Designing a minibinder against a bacterial winged helix-turn-helix regulator

The target is a bacterial winged helix-turn-helix transcriptional regulator.

Target sequence: MSEKSIIGDKRLFYKFNISQRVLLKHVNREMTKKLGVPAIHTAALFYLLEHDGCLSKDLSQVLFQNKSATTTLVERMIKNGLISKTSSATDGRASHIFLTDKGHDIGERARPLVNDFNDELLEHFTTAELEVIHRFLDTIIEKYS

Starting minibinder: SKDIIAFIFFIAADQIQQQIDQVEEERRRAGEGGEEAERLDRELAQLYQQQKNMMEEMRRYLN

Predicted structure:
């Protein structure tokens, strides 16, 4: 080791903070630019592509949201024309969430964008380099969670 | 597909962190003692547990 320090290279903390924010901002910008929706809407659409007609609580679980956050998300997605909601005539507690044609189209067009984001991250790294990056990140998660 | 599921976790983690940041700011402004501070402390505890549960689920699902 050519240098000793408490945390190795002090710029690692700054790089973690900045890289996470830049990546998230880029993802939201690209989803908005190309699809007209923020990334949280596309995350919900991905679930609905496989689980059309699911309950609101199913969305809460997969998105790790509380009930009020999911209610707000659903209202915004309805306003954006992506989904519709129906309730049982005999059970007002059950609401089912369905894709509209627009929601289905945007969800399907979002799939290759996610693949593009992953490809861009990996583009200039060998398999061995990626293994080291994964091991570094996994070590942090295992040691401090 | 694991890429789609990893994307969902990535976005959900950001949403939970935004909620935590907002409630932490409200907690700092409330000061010590009283029902508002206690309510915010309970809300933070729930959010921290929700974040922990998500991280555990992510590890199980993606490994």
């Amino acid at each position: 080791m050519s240098e000793k320090s408490i945390i190795g290279d002090k710029r690692l903390f700054y790089k973690f903070n900045i890289s996470q924010r830049v990546l998230l901002k880029h993802v939201n910008r690209e989803m908005t630019k190309k699809l007209g929706v923020p990334a949280i809407h596309t995350a919900a659409l991905f679930y609905l592509l496989e689980h059309d007609g699911c309950l609101s609580k199913d969305l809460s679980q997969v998105l790790f949201q509380n009930k009020s956050a999911t209610t707000t998300l659903v209202e915004r997605m309805i306003k954006n024309g992506l989904i519709s909601k129906t309730s049982s005539a005999t059970d007002g507690r059950a609401s089912h969430i369905f894709l509209t044609d627009k929601g289905h189209d945007i969800g399907e067009r979002a799939r290759p964008l996610v693949n593009d984001f992953n490809d861009e991250l990996l583009e200039h790294f060998t398999t061995a380099e990626l293994e080291v990056i994964h091991r570094f990140l996994d070590t942090i998660i295992e040691k401090y969670s | 597909s694991k890429d789609i599921i990893a994307f969902i976790f990535f976005i959900a983690a950001d949403q939970i962190q935004q909620q935590i940041d907002q409630v932490e700011e409200e907690r700092r402004r409330a000061g010590e003692g009283g029902e508002e501070a206690e309510r915010l402390d309970r809300e933070l505890a729930q959010l921290y547990q929700q974040q922990k549960n998500m991280m555990e689920e992510m590890r199980r699902y993606l490994n």

Every structure and binding effect described here is a computed prediction, and none has been measured.

Trial 1. Problem: What do tryptophan in place of Phe7 and leucine in place of Glu57 do for the starting binder? Solution: The pair ranks worse. In the binder's first helix, Phe7 nestles among the target's Val27, Met31, Ala43, Phe46 and Val114. Tryptophan trades Ala43 for Phe117 and a hydrogen bond to Thr42. In the second helix, Leu57 settles against target Phe64, but binder Gln50 loses its hydrogen bond to that residue's backbone. Either mutation could be responsible, and the starting design remains the current lead.

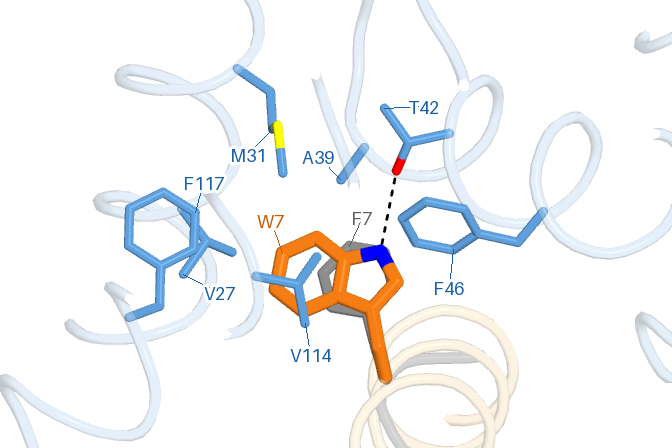
Tryptophan in place of Phe7 near target Val27, Thr42 and Phe46, with the old side chain gray, the new one orange and target residues blue. The close-ups each come from a single predicted structure, whose polar contacts are dashed; a bond that most other predictions lack is treated as absent in the text.

Trial 2. Problem: How does the binder fare with isoleucine in place of Phe9 and leucine in place of Ala12? Solution: It comes out behind in the prediction. Ile9 gives up the contact with target Phe64, while Leu12 touches only what alanine already reached, target Leu63 and Phe64. Binder Phe7 and Ile11 both lose target Ala43, and the Gln50 hydrogen bond goes, perhaps because the helix shifts.

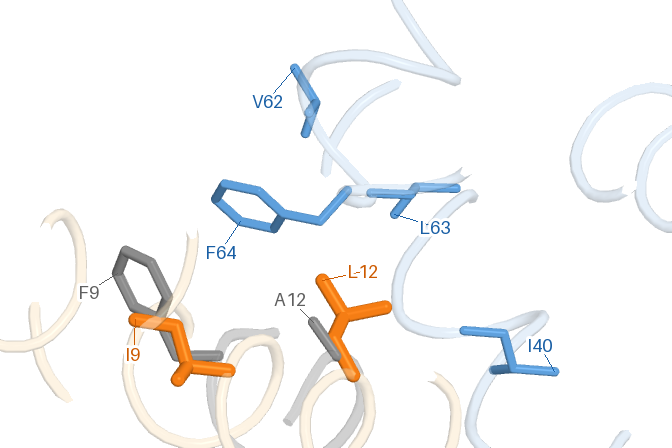
Isoleucine in place of Phe9 and leucine in place of Ala12, near target Leu63 and Phe64.

Trial 3. Problem: What about aspartate in place of the binder's Phe7? Solution: This is a large predicted loss, and the binder can no longer be placed reliably on the target. Swapping a ring for a short, charged group probably leaves the greasy pocket unfilled and makes burial costly.

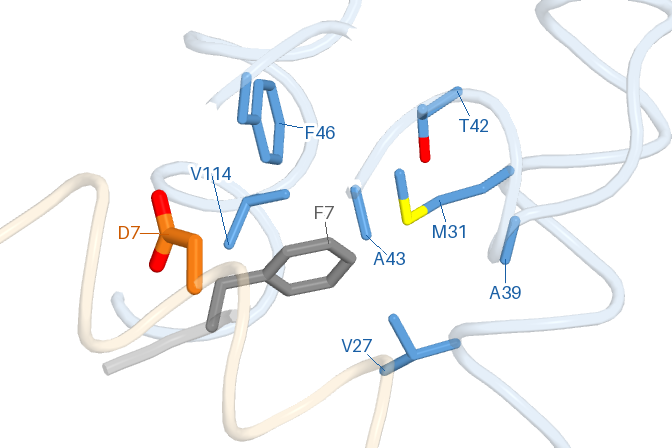
Aspartate in place of Phe7, with target Val27, Met31, Phe46 and Val114.

Trial 4. Problem: What follows from threonine in place of Asp3 and phenylalanine in place of Gln19? Solution: The binder ranks about level with the current lead. Thr3 rests against target Asn118, where aspartate made a hydrogen bond. Phe19 meets target Ala69, which glutamine only grazed, and binder Gln50 loses its backbone hydrogen bond. These trades may cancel out, and neither mutation is kept.

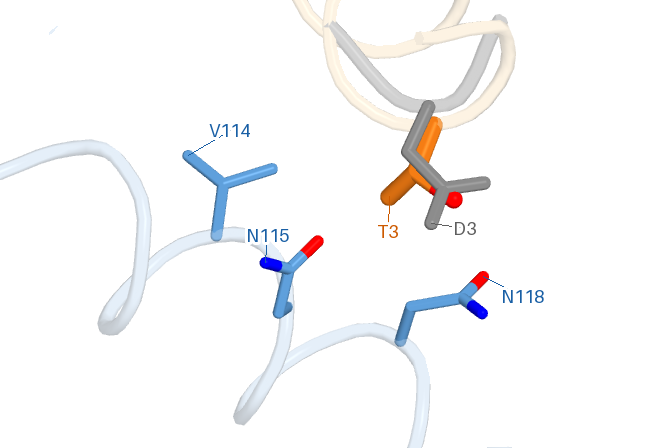
Threonine in place of Asp3, beside target Val114, Asn115 and Asn118.

Trial 5. Problem: How do leucine in place of Asp3 and histidine in place of Gln19 compare? Solution: Together they are predicted to be helpful, and this becomes the current lead. Leu3 gives up the hydrogen bond but lies across target Val114, Asn115 and Asn118, while His19 only brushes target Asn66. Binder Leu62 also takes over from Arg59 against target Ile141. Leucine's broader nonpolar contact is a plausible cause, though it is not tested alone.

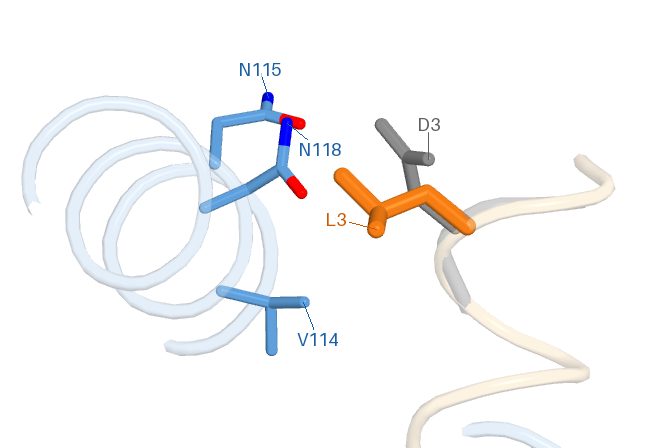
Leucine in place of Asp3, beside target Val114, Asn115 and Asn118.

Trial 6. Problem: What happens with lysine in place of Ile4 and leucine in place of Phe7? Solution: The variant scores far below the current lead, with no dependable binding geometry. Both original residues touch target Phe46 and Val114. Lysine brings a charge to that nonpolar surface and leucine brings less bulk, but this trial cannot separate their effects.

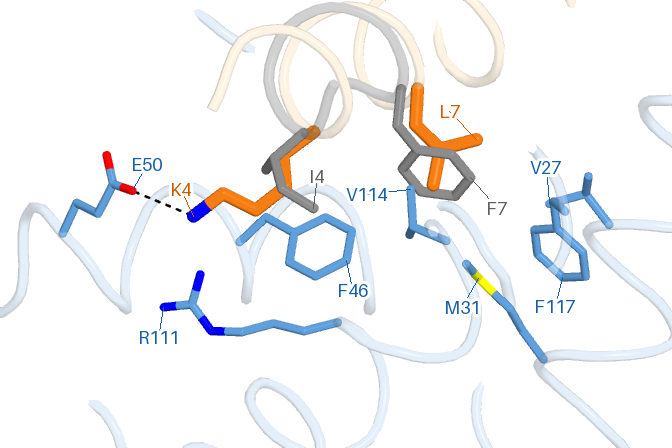
Lysine in place of Ile4 and leucine in place of Phe7, near target Phe46, Arg111 and Val114.

Trial 7. Problem: And arginine in place of Phe7, with phenylalanine in place of Ile11? Solution: The pair is predicted to be very harmful, leaving the binder's position uncertain. Arginine's charge seems ill suited to the hydrophobic pocket. A ring may also crowd the spot where Ile11 fits against target Ala39, Ile40 and Ala43.

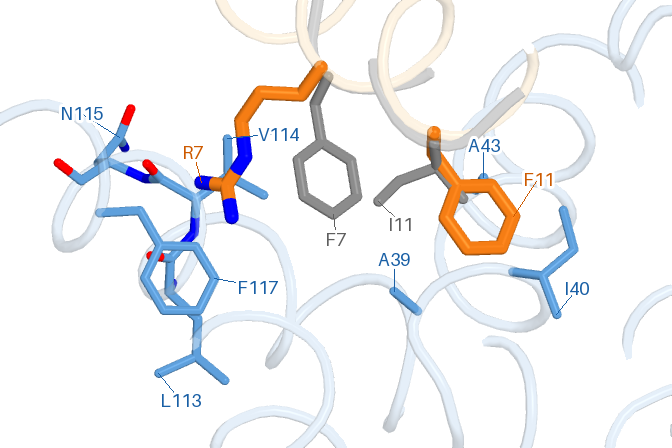
Arginine in place of Phe7 and phenylalanine in place of Ile11, laid onto the earlier design's pose near target Ala39, Ile40 and Phe117.

Trial 8. Problem: What comes of valine in place of Ile8 and alanine in place of Met54? Solution: The result is a predicted gain, and both mutations join the current lead. Val8 retains target Ala43 and Phe46, Ala54 retains target Phe64, and binder Ala12 now meets Phe64 too. Smaller side chains may let the helices seat more comfortably, although the contacts do not show which mutation matters.

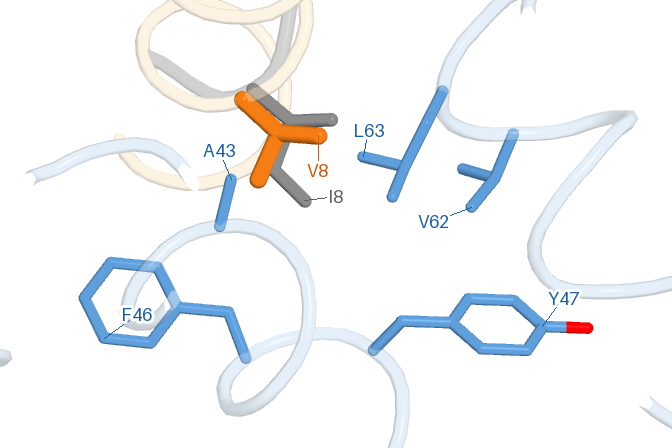
Valine in place of Ile8, near target Ala43, Phe46 and Leu63.

Trial 9. Problem: What does isoleucine in place of the binder's Gln50 do? Solution: It ranks far better and is carried forward. Glutamine hydrogen-bonded to the backbone of target Phe64 and touched Gln65, whereas isoleucine lies against Phe64 and Asn66 in the same loop. Binder Glu43 gains a hydrogen bond to Asn66 and binder Leu47 closes against it, though Glu57 leaves Phe64. A snug nonpolar fit that brings neighbors onto the loop appears to outweigh the old bond.

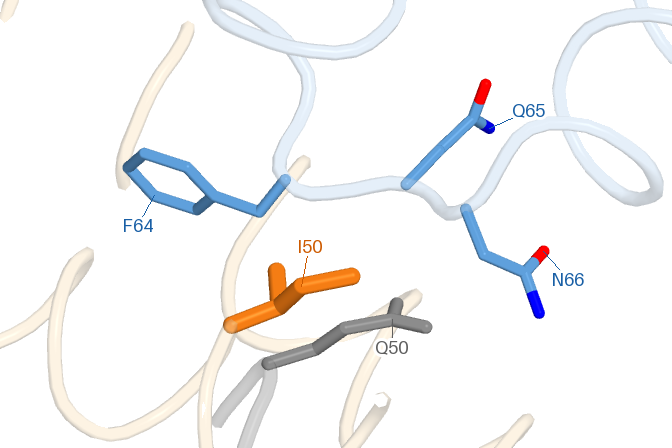
Isoleucine in place of Gln50, with target Phe64, Gln65 and Asn66.

Trial 10. Problem: How does leucine in place of Ala54 fare? Solution: It is predicted to be harmless but brings no gain, so alanine stays. Both touch target Phe64. Binder Glu57 regains that ring, while Val8, Ile11 and Ile16 in the first helix each lose a contact. Extra bulk here seems only to redistribute the packing.

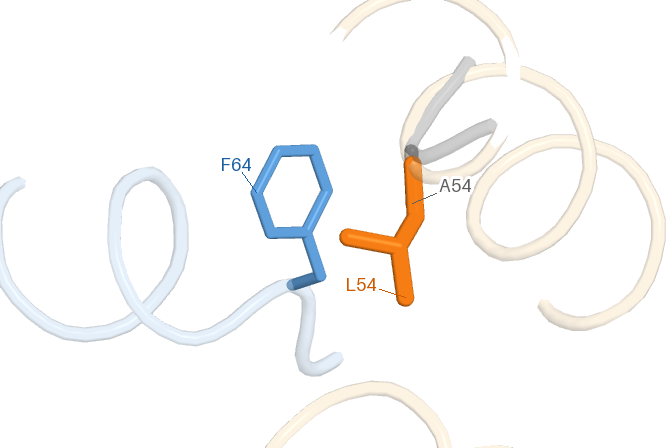
Leucine in place of Ala54, beside target Phe64.

Trial 11. Problem: What is the effect of asparagine in place of Phe9? Solution: The prediction is essentially unchanged, and the current lead stands. Asparagine still touches target Phe64, so an aromatic ring seems dispensable at this binder position.

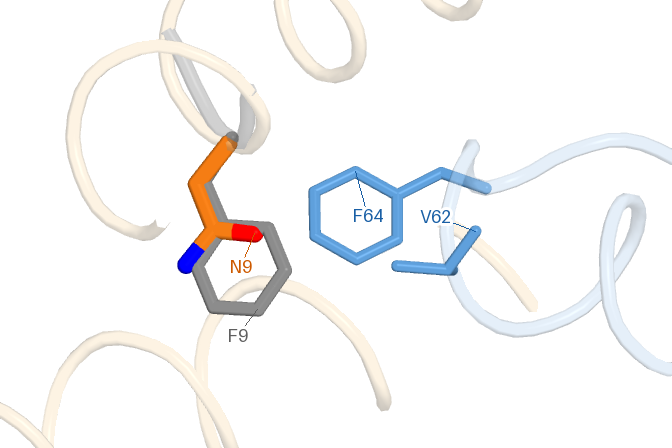
Asparagine in place of Phe9, near target Val62 and Phe64.

Trial 12. Problem: And asparagine in place of Phe7? Solution: The binder comes out far behind in the prediction, with no trustworthy placement. In the current lead, Phe7 contacts target Val27, Met31, Phe46, Val114 and Phe117. Asparagine is neutral, so the pocket apparently disfavors a small polar group even without a charge.

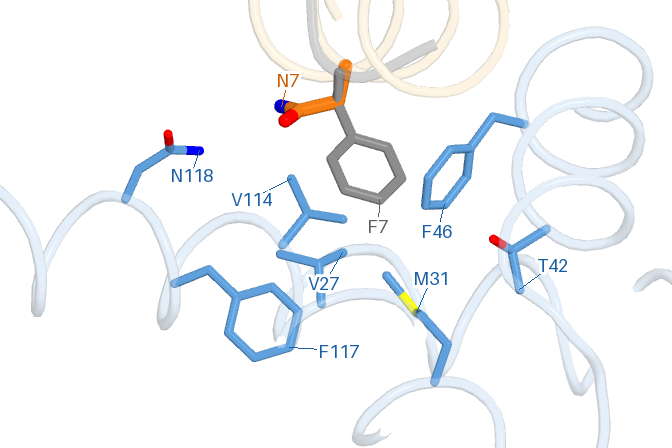
Asparagine in place of Phe7, with target Val27, Met31, Phe46 and Phe117.

Trial 13. Problem: What do glutamine in place of Phe10 and lysine in place of Glu43 bring to the binder? Solution: They bring a large predicted loss. Phe10 covers target Leu23 and Leu24, but glutamine reaches only Leu24. Lys43 cannot accept a hydrogen bond as glutamate can, and it finds no stable partner. Binder Leu47 loses target Asn66 too. Both helices give something up, so the blame cannot be assigned.

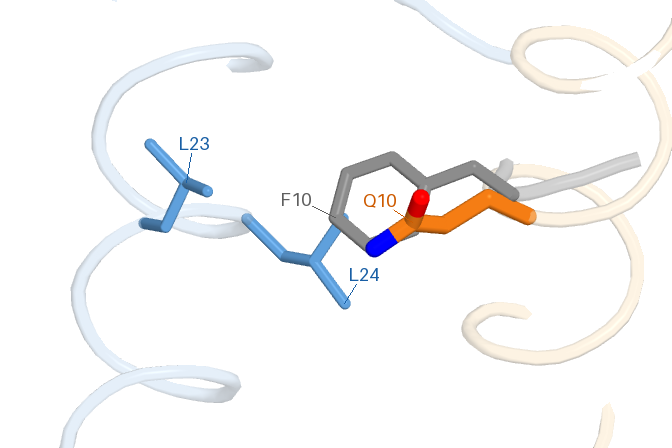
Glutamine in place of Phe10, beside target Leu23 and Leu24.

Trial 14. Problem: How does the binder respond to glutamine in place of Leu47? Solution: It scores far below the current lead. Glutamine only skims target Asn66, where leucine sat firmly. Binder Glu43 loses its hydrogen bond to Asn66, and binder Met58 loses target Phe64. Leucine probably steadies the second helix against this loop, even though its own partner is polar.

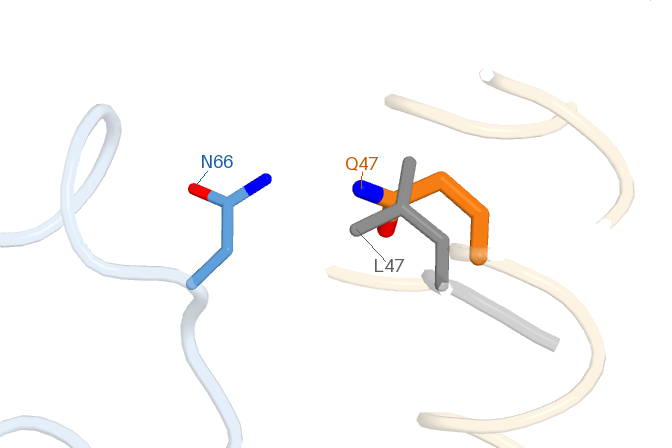
Glutamine in place of Leu47, beside target Asn66.

Trial 15. Problem: What about leucine in place of Phe7, now with histidine in place of Gln15? Solution: The pair ranks about the same and is not adopted. Leu7 keeps target Val27, Val114 and Phe117 but loses Met31 and Phe46, while His15 retains target Ile40. New contacts may compensate: binder Phe10 meets target Gln20, and binder Gln46 hydrogen-bonds to target Asn66. This points to Lys4 as the likelier trouble in trial 6, though the rest of the binder has since changed.

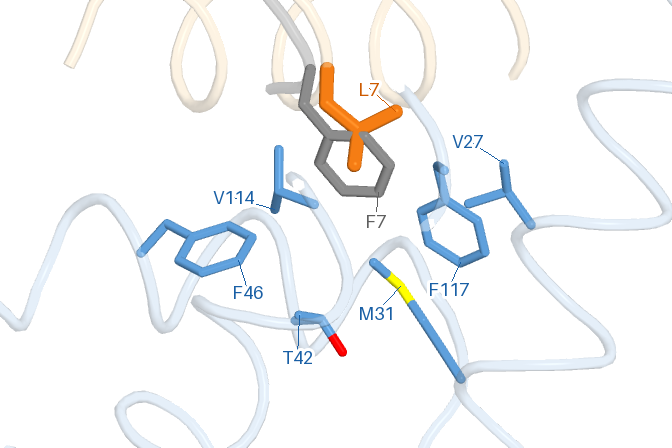
Leucine in place of Phe7, with target Val27, Val114 and Phe117.

Trial 16. Problem: Where does tyrosine in place of Phe7 leave the binder? Solution: It ranks worse. Tyrosine keeps most of the pocket contacts and hydrogen-bonds to target Thr42, but loses Phe117. The new bond apparently does not repay the cost of accommodating a hydroxyl. The tryptophan variant made a bond to Thr42 too, and also fell behind.

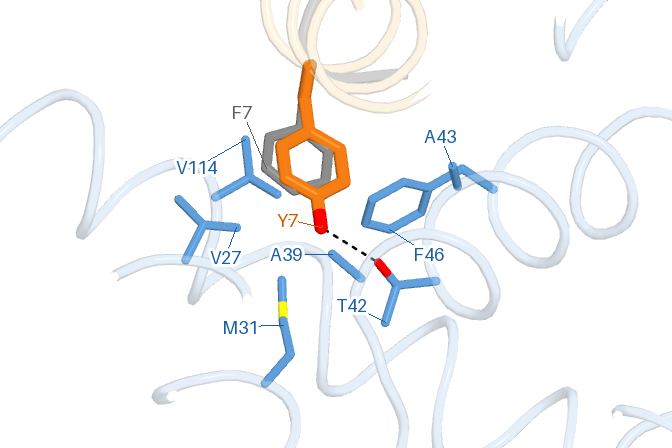
Tyrosine in place of Phe7, with target Val27, Thr42 and Phe46.

Trial 17. Problem: What results from lysine in place of Leu47 and tyrosine in place of Ile50? Solution: The combination is predicted to be very harmful. Tyr50 adds target Gln65 to the contacts isoleucine made, but Lys47 hardly reaches target Asn66. The binder's Glu43 hydrogen bond disappears, and its Ala12 and Met58 lose target Phe64. The resemblance to trial 14 suggests that removing Leu47 contributes, without clearing tyrosine.

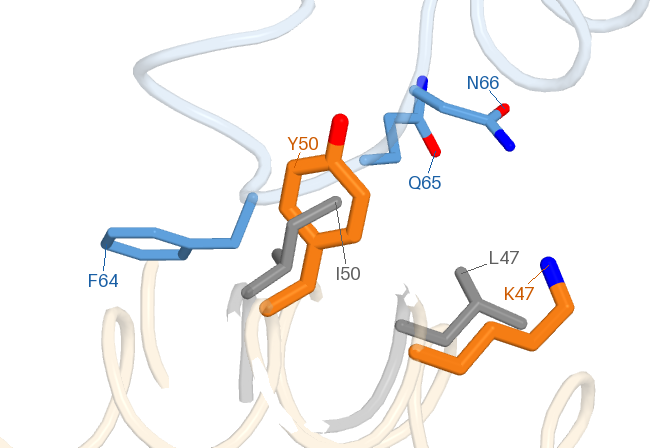
Lysine in place of Leu47 and tyrosine in place of Ile50, near target Phe64, Gln65 and Asn66.

Trial 18. Problem: How do methionine in place of Ile4 and leucine in place of Phe9 perform? Solution: They score below the current lead and are dropped. Met4 keeps target Phe46 and Val114 and adds Arg111, Leu9 still meets target Phe64, and binder Phe7 gains target Thr42. The contacts do not explain the loss.

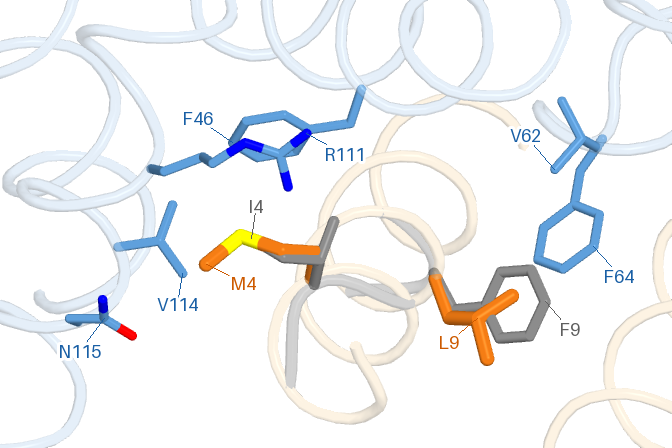
Methionine in place of Ile4 and leucine in place of Phe9, near target Phe46, Phe64 and Val114.

The best design is the one from trial 9, carrying Leu3, Val8, His19, Ile50 and Ala54. It ranks far better than the start, and its interface is predicted with confidence.

Final sequence: SKLIIAFVFFIAADQIQQHIDQVEEERRRAGEGGEEAERLDRELAQLYQIQKNAMEEMRRYLN

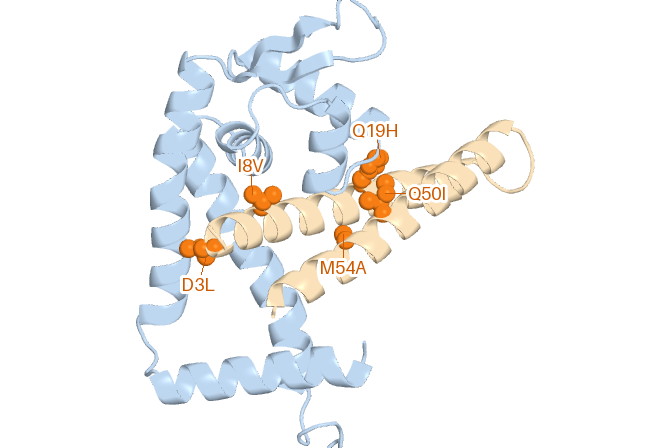
The whole final complex, with the target pale blue, the binder pale orange and side chains that differ from the start as orange spheres.

For this target, the predictions favor a hydrophobic anchor at binder position 7, in the pocket formed by target Val27, Met31, Phe46, Val114 and Phe117. Phenylalanine suits it, and leucine is tolerated in one pairing. Tyrosine falls behind, and aspartate and asparagine fall far behind. Around the anchor, the best design keeps the binder's Leu3, Ile4, Val8, Phe10 and Ile11 nonpolar, although these positions are tested only in pairs.

At the target's loop from Phe64 to Asn66, the predictions favor isoleucine at binder position 50 and leucine at 47, with the binder's Glu43 hydrogen-bonding to Asn66. Binder position 9 accepts asparagine, and 54 takes alanine or leucine. The changes to avoid are polar or charged side chains at 7 and 47, and probably a charge at 4. At both 7 and 50, a close nonpolar fit ranks above an alternative that makes a hydrogen bond.